Q: The target is dynein light chain from Echinococcus, possibly just one domain of it: MRRNKSTKSEESPSSKSMLPITASPERDVRVTIKCFCMPEEMLNYAAMTAEEALRQFSTRKDVAAYVKKQFDEKYGPLWHCVVGRDFGSYVTHQELGFIVFRIDQWAFLLFSTRH
The starting binder is a nanobody: QVQLQESGGGLVQPGGSLRLSCAASGSKFGLQRMGWYRQVPGKERELVATIGYFGSANFADSARGRFTISRGNAKNTVYLQMNNLKPEDTAVYYCWSRSYFYGDSQTWGQGTQVTVSS

Predicted complex (target, then binder):
Amino acid sequence: MRRNKSTKSEESPSSKSMLPITASPERDVRVTIKCFCMPEEMLNYAAMTAEEALRQFSTRKDVAAYVKKQFDEKYGPLWHCVVGRDFGSYVTHQELGFIVFRIDQWAFLLFSTRH
Amino acid sequence: QVQLQESGGGLVQPGGSLRLSCAASGSKFGLQRMGWYRQVPGKERELVATIGYFGSANFADSARGRFTISRGNAKNTVYLQMNNLKPEDTAVYYCWSRSYFYGDSQTWGQGTQVTVSS
């Protein structure tokens, strides 16, 4: 009789970063901004925060949580973040609190609502 | 245009320490990554260490354990603390940065000489 339930016998991709570490850190990570309503400083912070999240975490949920929490901390609540490969979105957001962008194959929606 | 200015190079004895500094100007916002490469005459530049805005660092094998890297994000500065220096560490050290939204994706400093000699 075979043993109990499957315990993963090998590491899964979910235990690794969602953005491969390159041999050369000078390699550009491709960032494409699709649409936005926020200051240039926030655009830059969103891209940097999202890239860091993709390097640190192995699940979309954890990536989204990190980006949202960093934005809440720096700019005040309430921010919301969605991460996926391809999705449509339509949300109500505060003035100067909205961006849709991509880092490589990952799509991000990041927006703020009233506190 | 981002511009990088190094300081802190010099002559030091084997086993000694040096701290390199680099300041970026011409950027309104934080730079995505900053760091240091080095070059011995007649050879290609090689990575020494880089650091992201949030502190994630990458080191060449030759630097790991002896060098540390840090950055001050408010002023876009980066620092390389080099300990237990060896003659092999003699090179021109270049500050390096990367950004998403400014002209070239990479920017290089003018270089500062580090010489490790008895």
């Amino acid at each position: 009789m075979r043993r109990n339930k499957s315990t993963k016998s090998e590491e899964s991709p979910s235990s690794k970063s969602m953005l491969p570490i390159t041999a050369s850190p000078e390699r550009d990570v491709r960032v494409t901004i699709k649409c936005f309503c926020m200051p240039e400083e926030m655009l830059n912070y969103a891209a940097m925060t999202a890239e860091e999240a993709l390097r640190q975490f192995s699940t979309r949920k954890d990536v989204a949580a990190y980006v949202k929490k960093q934005f809440d901390e720096k700019y005040g609540p309430l921010w919301h973040c969605v991460v996926g490969r391809d999705f449509g979105s339509y949300v109500t957001h505060q003035e100067l609190g909205f961006i849709v962008f991509r880092i490589d194959q990952w799509a991000f929606l990041l927006f703020s609502t009233r506190h | 245009q981002v511009q990088l200015q190094e300081s802190g190079g010099g002559l030091v004895q084997p086993g000694g320490s040096l701290r390199l500094s680099c300041a970026a100007s011409g950027s309104k916002f934080g730079l995505q990554r900053m760091g240091w490469y080095r070059q011995v005459p007649g050879k290609e530049r090689e990575l020494v260490a880089t650091i992201g805005y949030f502190g994630s660092a990458n080191f060449a094998d030759s630097a790991r354990g002896r060098f540390t890297i840090s950055r001050g994000n408010a002023k876009n500065t980066v620092y390389l603390q080099m300990n237990n220096l060896k003659p092999e560490d003699t090179a021109v050290y270049y500050c390096w940065s990367r950004s998403y939204f400014y002209g070239d994706s990479q920017t290089w400093g003018q270089g500062t000489q580090v010489t490790v000699s008895s």
Where do they meet?

A: Mainly along a target helix running from about Glu40 to Arg55, and at a nearby strand and loop. It offers greasy side chains, such as Tyr45 and Met48, among charged ones, such as Glu51, Glu52 and Arg55. Numbering is sequential along each chain, without an antibody scheme. Every structure and binding verdict here is computed, not measured.

Q: As a first step, is p.Phe29Tyr with p.Gly30Leu harmful or helpful?

A: Very harmful, the predictions suggest. In CDR1, Phe29 rests against target Glu40, Glu41 and Asn44, and the Gly30 backbone hydrogen-bonds to that asparagine. The variant has no reliable placement. Tyrosine adds only a hydroxyl, so leucine crowding a tight turn is the likelier cause. The starting design stays as the parent sequence.

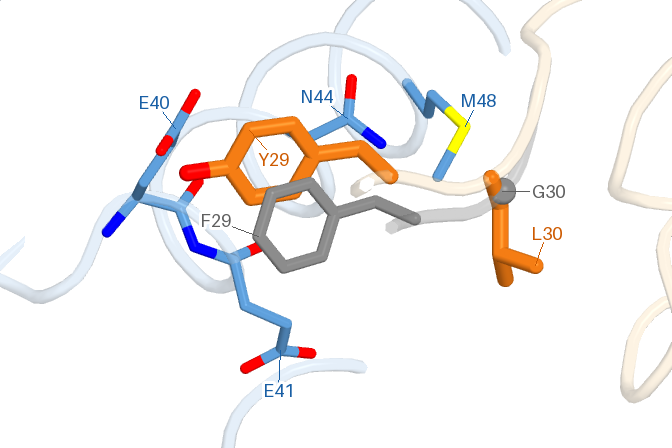
p.Phe29Tyr and p.Gly30Leu overlaid on the parent pose near Glu40, Glu41 and Asn44, with old side chains gray, new ones orange and target residues blue. In every panel, a dashed line is a polar contact in that particular model; some don't hold up in repeat predictions, and the text doesn't count them.

Q: What is the expected affinity change for p.Gln32Ser, p.Phe101Ser and p.Ser105Ile together?

A: A large predicted decrease, with no dependable pose. In the parent, Gln32 hydrogen-bonds to target Glu51, CDR3's Phe101 covers target Ile33, Leu43 and Asn44, and Ser105 grazes target Asp28. Serine probably cannot replace either glutamine's reach or phenylalanine's hydrophobic bulk.

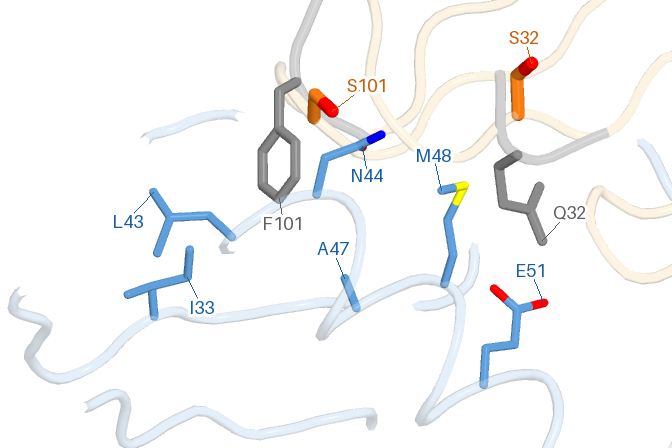
p.Phe101Ser and p.Gln32Ser overlaid on the parent pose near target Ile33, Leu43 and Glu51.

Q: Would you expect p.Ser56Tyr with p.Arg98Ala to help this binder engage the target?

A: No, it should hinder engagement severely. CDR2's Ser56 hydrogen-bonds to target Glu52. CDR3's Arg98, though close to the like-charged target Arg55, forms a salt bridge with target Glu51 and bonds to the target Arg27 backbone. Alanine can do neither, and tyrosine may not fit; the variant cannot be placed with confidence.

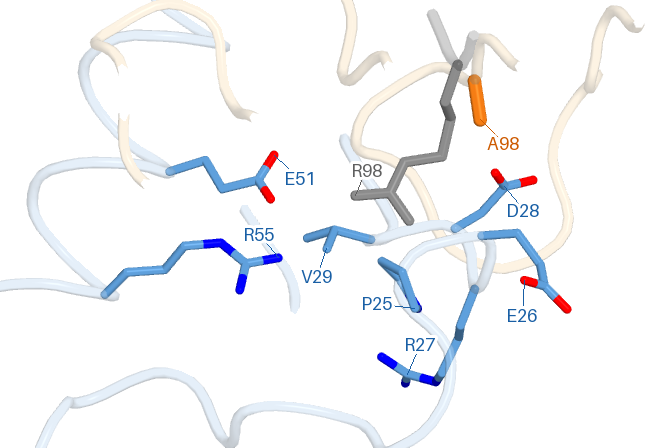
p.Arg98Ala overlaid on the parent pose near target Arg27, Glu51 and Arg55.

Q: Is this binder improved by p.Leu31Phe, p.Phe54Leu and p.Ser56Gly?

A: It appears not; predicted binding worsens sharply and the pose becomes uncertain. Leu31 only brushes target Met48, but CDR2's Phe54 spreads over target Tyr45, Met48, Thr49 and Glu52. Leucine presumably covers less of that patch, while glycine lacks the hydroxyl Ser56 offers target Glu52.

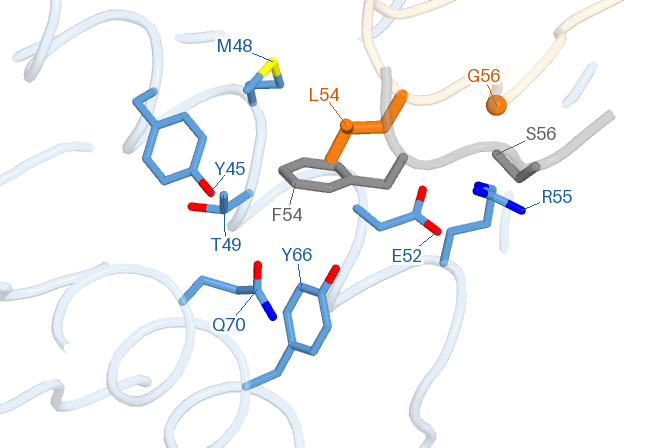
p.Phe54Leu and p.Ser56Gly beside target Tyr45, Met48 and Glu52.

Q: Is p.Phe54Trp with p.Gln106Tyr expected to be affinity-enhancing or affinity-reducing?

A: Expected to be strongly reducing, with no credible pose. Gln106 has no lasting target contact, so suspicion falls on position 54. With both leucine and tryptophan in losing variants, the patch around target Met48 may suit phenylalanine's particular shape.

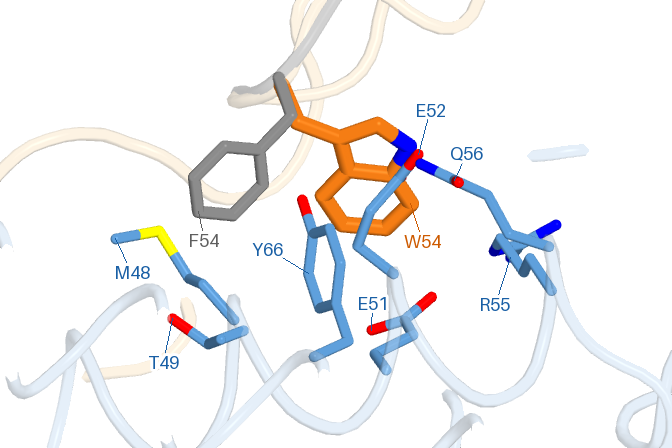
p.Phe54Trp overlaid on the parent pose near target Met48, Thr49 and Glu52.

Q: Is p.Phe29Tyr with p.Ala57Val deleterious to binding?

A: No; it is predicted to be advantageous, and both substitutions enter the parent sequence. Tyr29 lies against target Glu40, Glu41 and Asn44 just as phenylalanine does, and neither residue at 57 holds a target contact, so contacts leave the gain unexplained. Tyr29 is evidently tolerated, which points further toward Leu30 as the trouble in the first step.

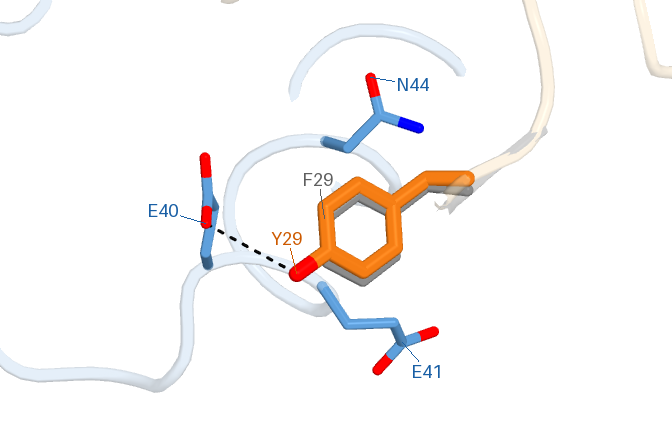
p.Phe29Tyr beside target Glu40, Glu41 and Asn44.

Q: Are p.Val57Ala, p.Gly103Arg and p.Ser105Arg together harmful or helpful?

A: Very harmful, by prediction. None of these positions has a stable target contact before or after. Yet the binder shifts, Gln32 leaves target Met48, and framework Tyr37 loses a hydrogen bond to the target Glu26 backbone. The effect seems indirect, perhaps through altered loop shape.

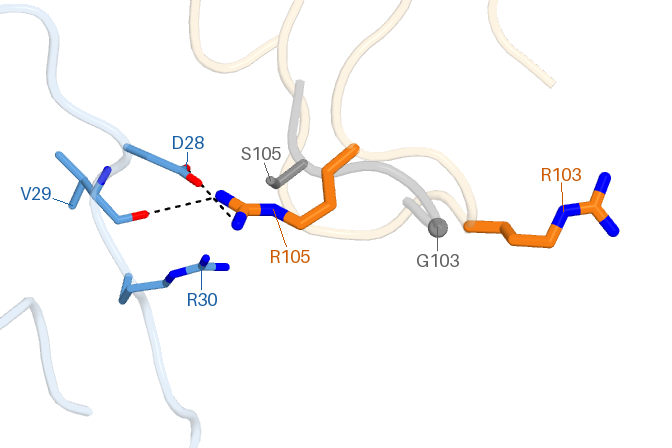
p.Ser105Arg and p.Gly103Arg near target Asp28, Val29 and Arg30.

Q: What affinity change is expected from p.Gly30Lys with p.Leu31Arg?

A: A steep predicted decrease, and no trustworthy pose. Positive charges might seem suited to target Glu40 and Glu41. However, Gly30 brings its backbone right up to target Asn44, and Leu31 borders the greasy target Met48, so long charged side chains may fit poorly.

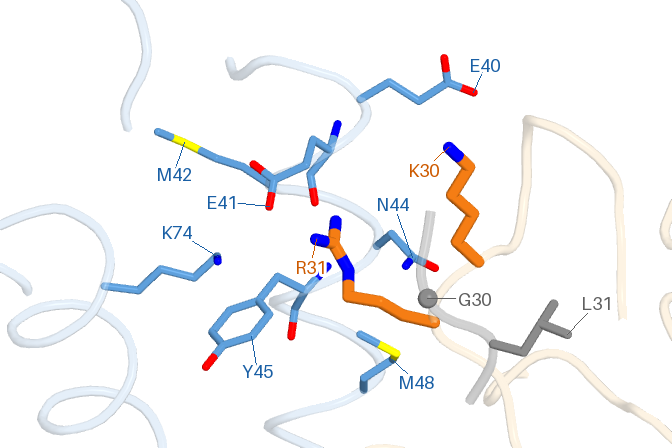
p.Gly30Lys and p.Leu31Arg overlaid on the parent pose near target Glu41, Asn44 and Met48.

Q: Would you expect p.Val57Gly with p.Tyr100Arg to help engagement?

A: No, it should hinder it badly; no convincing pose emerges. Val57 makes no steady contact, but CDR3's Tyr100 nestles against target Val31, Ala47 and Met48 and hydrogen-bonds to target Glu51 and the Ala47 backbone. Arginine could pair with the glutamate, but probably cannot replace the ring.

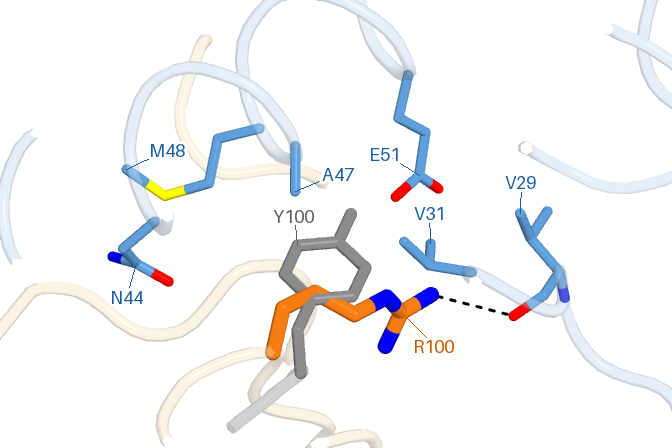
p.Tyr100Arg beside target Val31, Ala47, Met48 and Glu51.

Q: Is the binder improved by p.Tyr53Glu with p.Ser56Arg?

A: It appears not; modelled binding is far worse, without a settled pose. CDR2's Tyr53 leans on target Met48, and Ser56 bonds to target Glu52. Glutamate would put a negative charge near an acidic stretch of helix, while arginine may be too large and too near target Arg55.

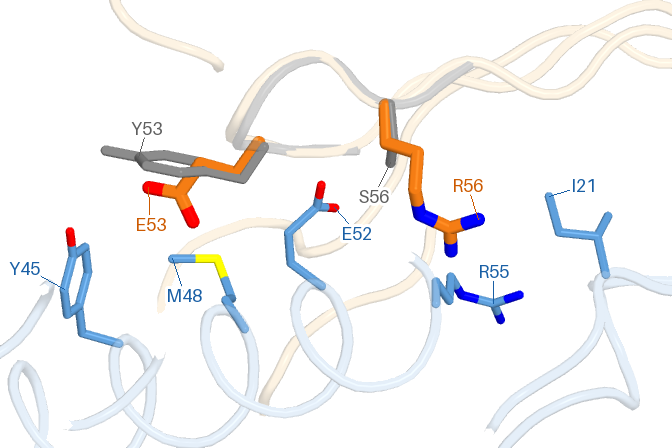
p.Ser56Arg and p.Tyr53Glu overlaid on the parent pose near target Met48, Glu52 and Arg55.

Q: Should p.Tyr29Lys, p.Gly30Ala and p.Phe54Leu enhance or reduce affinity?

A: They are expected to reduce it greatly, leaving the pose undetermined. The binder gives up one ring against target Glu40, Glu41 and Asn44 and another over target Tyr45 and Met48. It also adds a methyl where its backbone meets target Asn44. Any of these could be responsible.

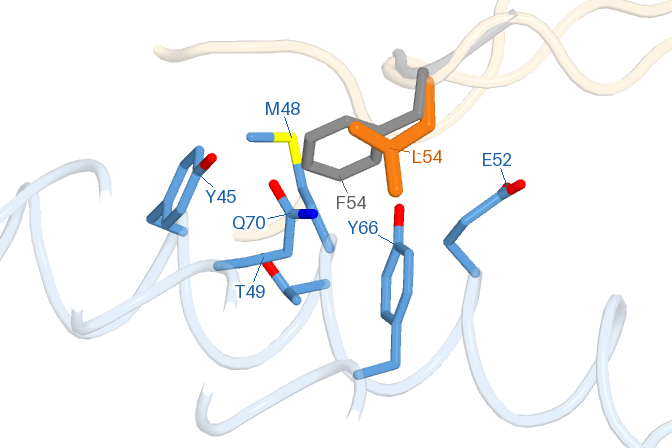
p.Phe54Leu overlaid on the parent pose near target Tyr45, Met48 and Thr49.

Q: Is p.Gln32Phe with p.Gln106Glu deleterious?

A: Yes, predicted to be highly deleterious, with no reliable pose. Gln32 touches target Met48 and hydrogen-bonds to target Glu51; phenylalanine cannot make that bond and may crowd the spot. Gln106 skims target Glu26, which could repel a glutamate.

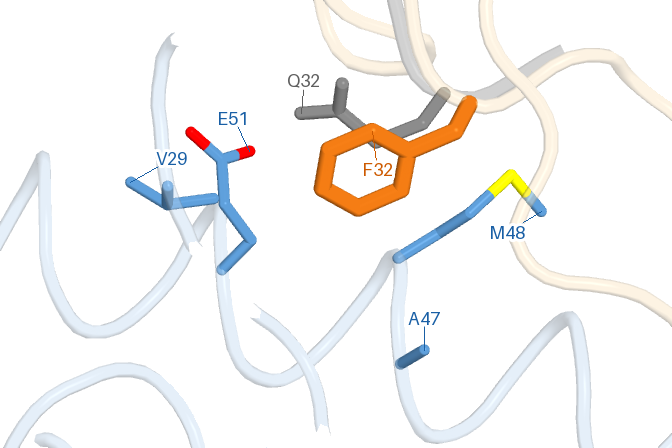
p.Gln32Phe beside target Ala47, Met48 and Glu51.

Q: Are p.Tyr29Phe, p.Tyr100Gly and p.Phe101Ile harmful or helpful?

A: Very harmful, apparently: the predictions find no secure placement. Phe29 merely restores the starting residue, so the CDR3 substitutions are the likelier cause. Glycine removes the ring and hydroxyl that meet target Ala47, Met48 and Glu51. Branched isoleucine may not reach across target Ile33 and Leu43 as phenylalanine does.

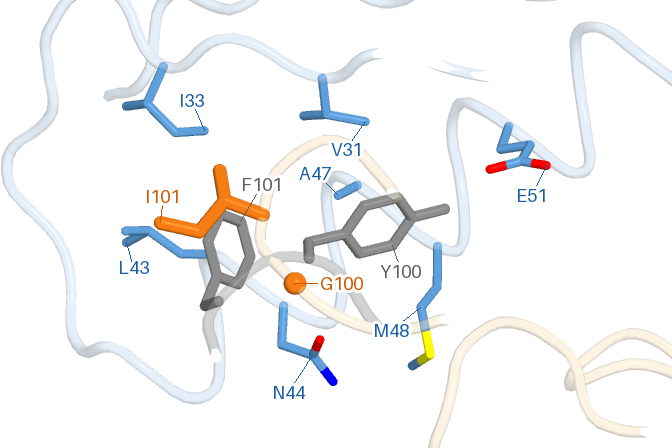
p.Phe101Ile and p.Tyr100Gly overlaid on the parent pose near target Ile33, Leu43, Ala47 and Glu51.

Q: What is the expected affinity change for p.Phe54Lys with p.Arg98His?

A: A large predicted decrease, with the pose in doubt. Lysine brings charge to the patch Phe54 covers around target Tyr45 and Met48. Arg98 touches target Val29 and pairs with target Glu51, a salt bridge that the shorter, mostly neutral histidine is unlikely to keep.

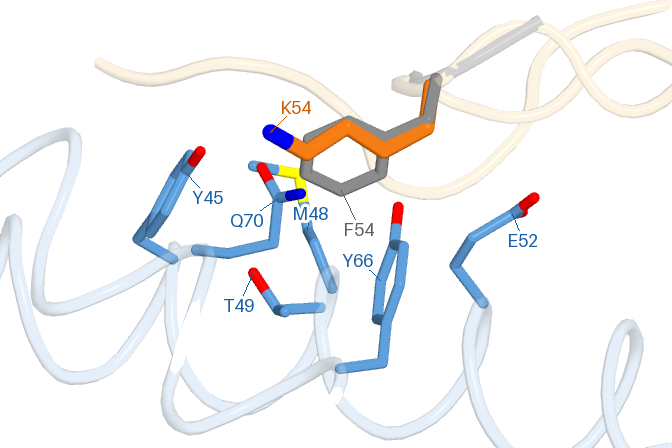
p.Phe54Lys overlaid on the parent pose near target Tyr45, Met48 and Glu52.

Q: Would you expect p.Asn58Asp, p.Tyr102Ser and p.Ser105Arg to help engagement?

A: Yes, they should help, and all three join the parent sequence. CDR2's Asp58 keeps asparagine's contact with target Ile21 and adds a salt bridge to target Arg55. That plausibly eases the repulsion between this arginine and the binder's Arg33 and Arg98, though no variant tests it alone. Position 102 has no steady contact either way, and Arg105 now grazes target Val29, Arg30 and Val31.

The binder also shifts. Arg33 settles against target Arg55, Tyr37 trades its bond to target Glu26 for contact with target Ser24, and binder Glu44 nears that like-charged Glu26. Phe54 leaves target Thr49, and Trp96 leaves target Glu26.

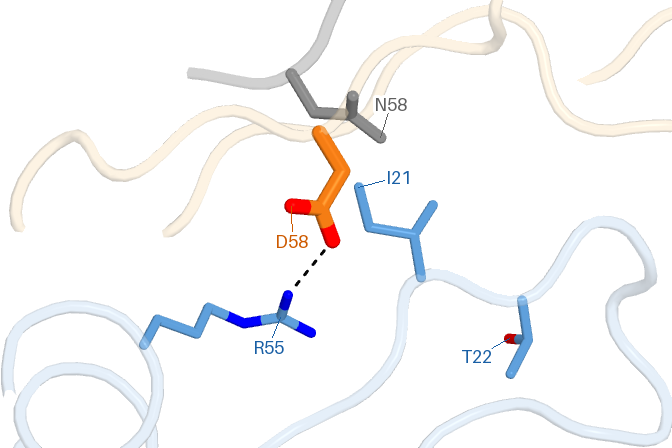
p.Asn58Asp beside target Ile21, Thr22 and Arg55.

Q: Is this binder improved by p.Gly30Ser with p.Arg98His?

A: It appears not; predicted binding worsens, though a pose survives. Ser30 keeps the backbone bond to target Asn44 and adds contact with target Met48. Arg98 now bridges both target Asp28 and Glu51, whereas His98 only rests against the aspartate. The binder shifts, and framework Leu47 loses a backbone bond to target Ala23. The missing salt bridges probably outweigh small packing gains.

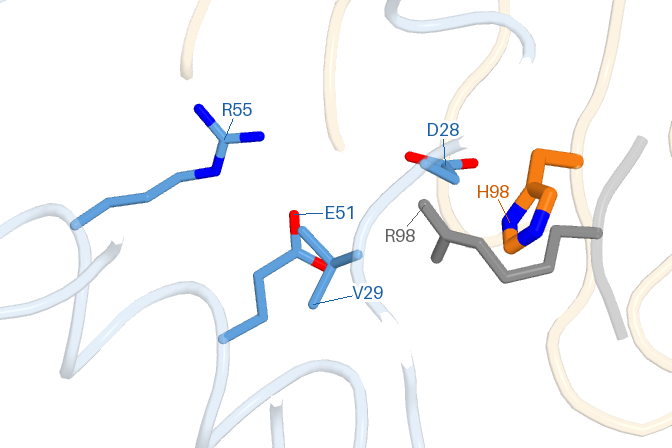
p.Arg98His beside target Asp28, Glu51 and Arg55.

Q: Is the combination of p.Gly30Phe, p.Ser56Phe and p.Arg98His expected to enhance or reduce affinity?

A: Expected to reduce it drastically, with no dependable pose. His98 still allows a pose in the previous step, so the new rings probably add damage. One replaces the glycine beside target Asn44; the other replaces a serine that bonds to target Glu52 and touches target Arg55.

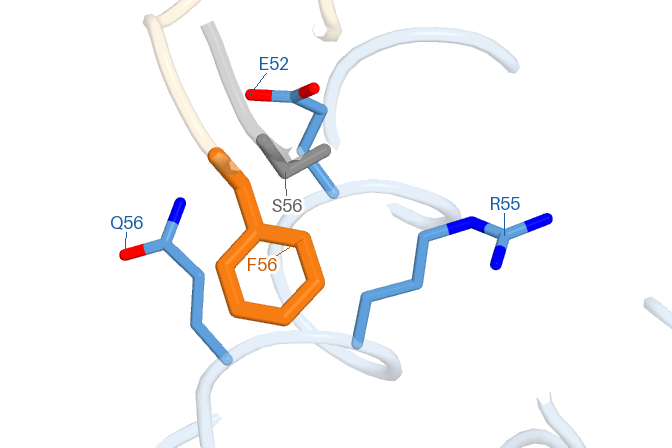
p.Ser56Phe beside target Glu52, Arg55 and Gln56.

Q: Is p.Gln32Leu with p.Tyr53His deleterious?

A: No; it is predicted to be advantageous, and both are kept. His53 retains tyrosine's contact with target Met48, and the backbone at both His53 and Phe54 gains hydrogen bonds to target Glu52. Leu32 gives up glutamine's contact with target Met48. Leu31 now lies against target Asn44 and Tyr45, while Gly30 loses its bond to that asparagine and binder Glu44 moves clear of target Glu26. The smaller ring may let CDR2 sit closer, but the two substitutions cannot be separated.

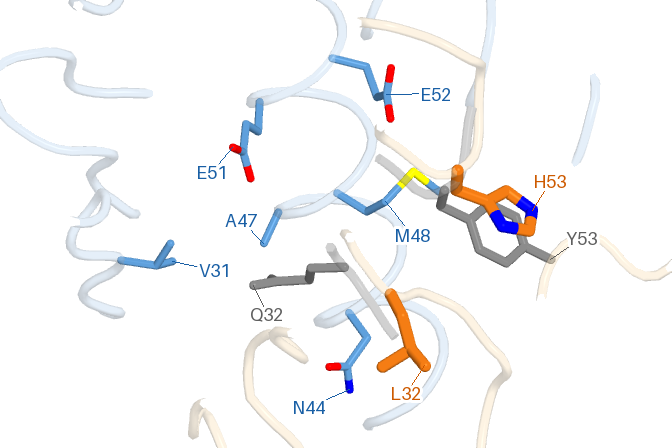
p.Tyr53His and p.Gln32Leu beside target Met48, Glu51 and Glu52.

Q: Which design is best overall?

A: This last one, with a confidently modelled interface and far better predicted binding than the start. It carries p.Phe29Tyr, p.Gln32Leu, p.Tyr53His, p.Ala57Val, p.Asn58Asp, p.Tyr102Ser and p.Ser105Arg.
Its sequence is: QVQLQESGGGLVQPGGSLRLSCAASGSKYGLLRMGWYRQVPGKERELVATIGHFGSVDFADSARGRFTISRGNAKNTVYLQMNNLKPEDTAVYYCWSRSYFSGDRQTWGQGTQVTVSS

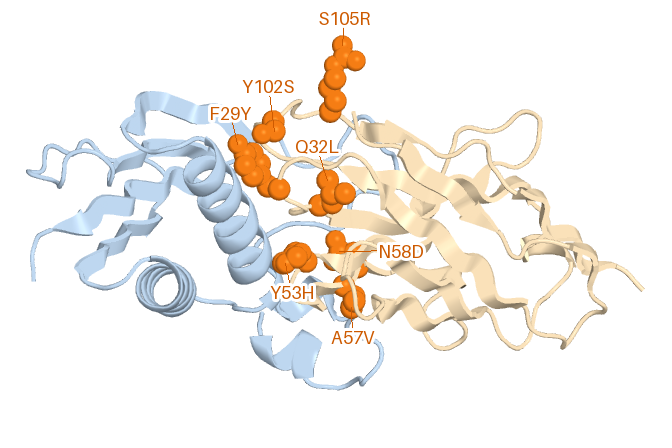
The final complex, with the target pale blue, the binder pale orange and side chains that differ from the start as orange spheres.

Q: What does this target want from a binder?

A: The predictions favor aromatic rings along its helix: binder Phe54 over target Tyr45 and Met48, Tyr100 against target Ala47 and Glu51, and Phe101 over target Val31, Ile33 and Leu43. Tyr29 lies against the helix's acidic end, hydrogen-bonding to target Glu40 in the final model, and Leu31 and His53 help surround target Met48.

They also favor matched polar partners around that core: binder Arg98 for target Asp28 and Glu51, Arg33 for Glu51, Lys28 for Glu40 and Asp58 for Arg55. Small hydroxyl side chains suit close approaches, with Ser56 bonding to target Glu52 and, in the final model, Ser102 to target Asn44.

They argue against bulk at binder positions 30 and 56, replacing the rings at 54, 100 and 101, and giving up Arg98. Because every step combines substitutions, each single-position preference remains an inference.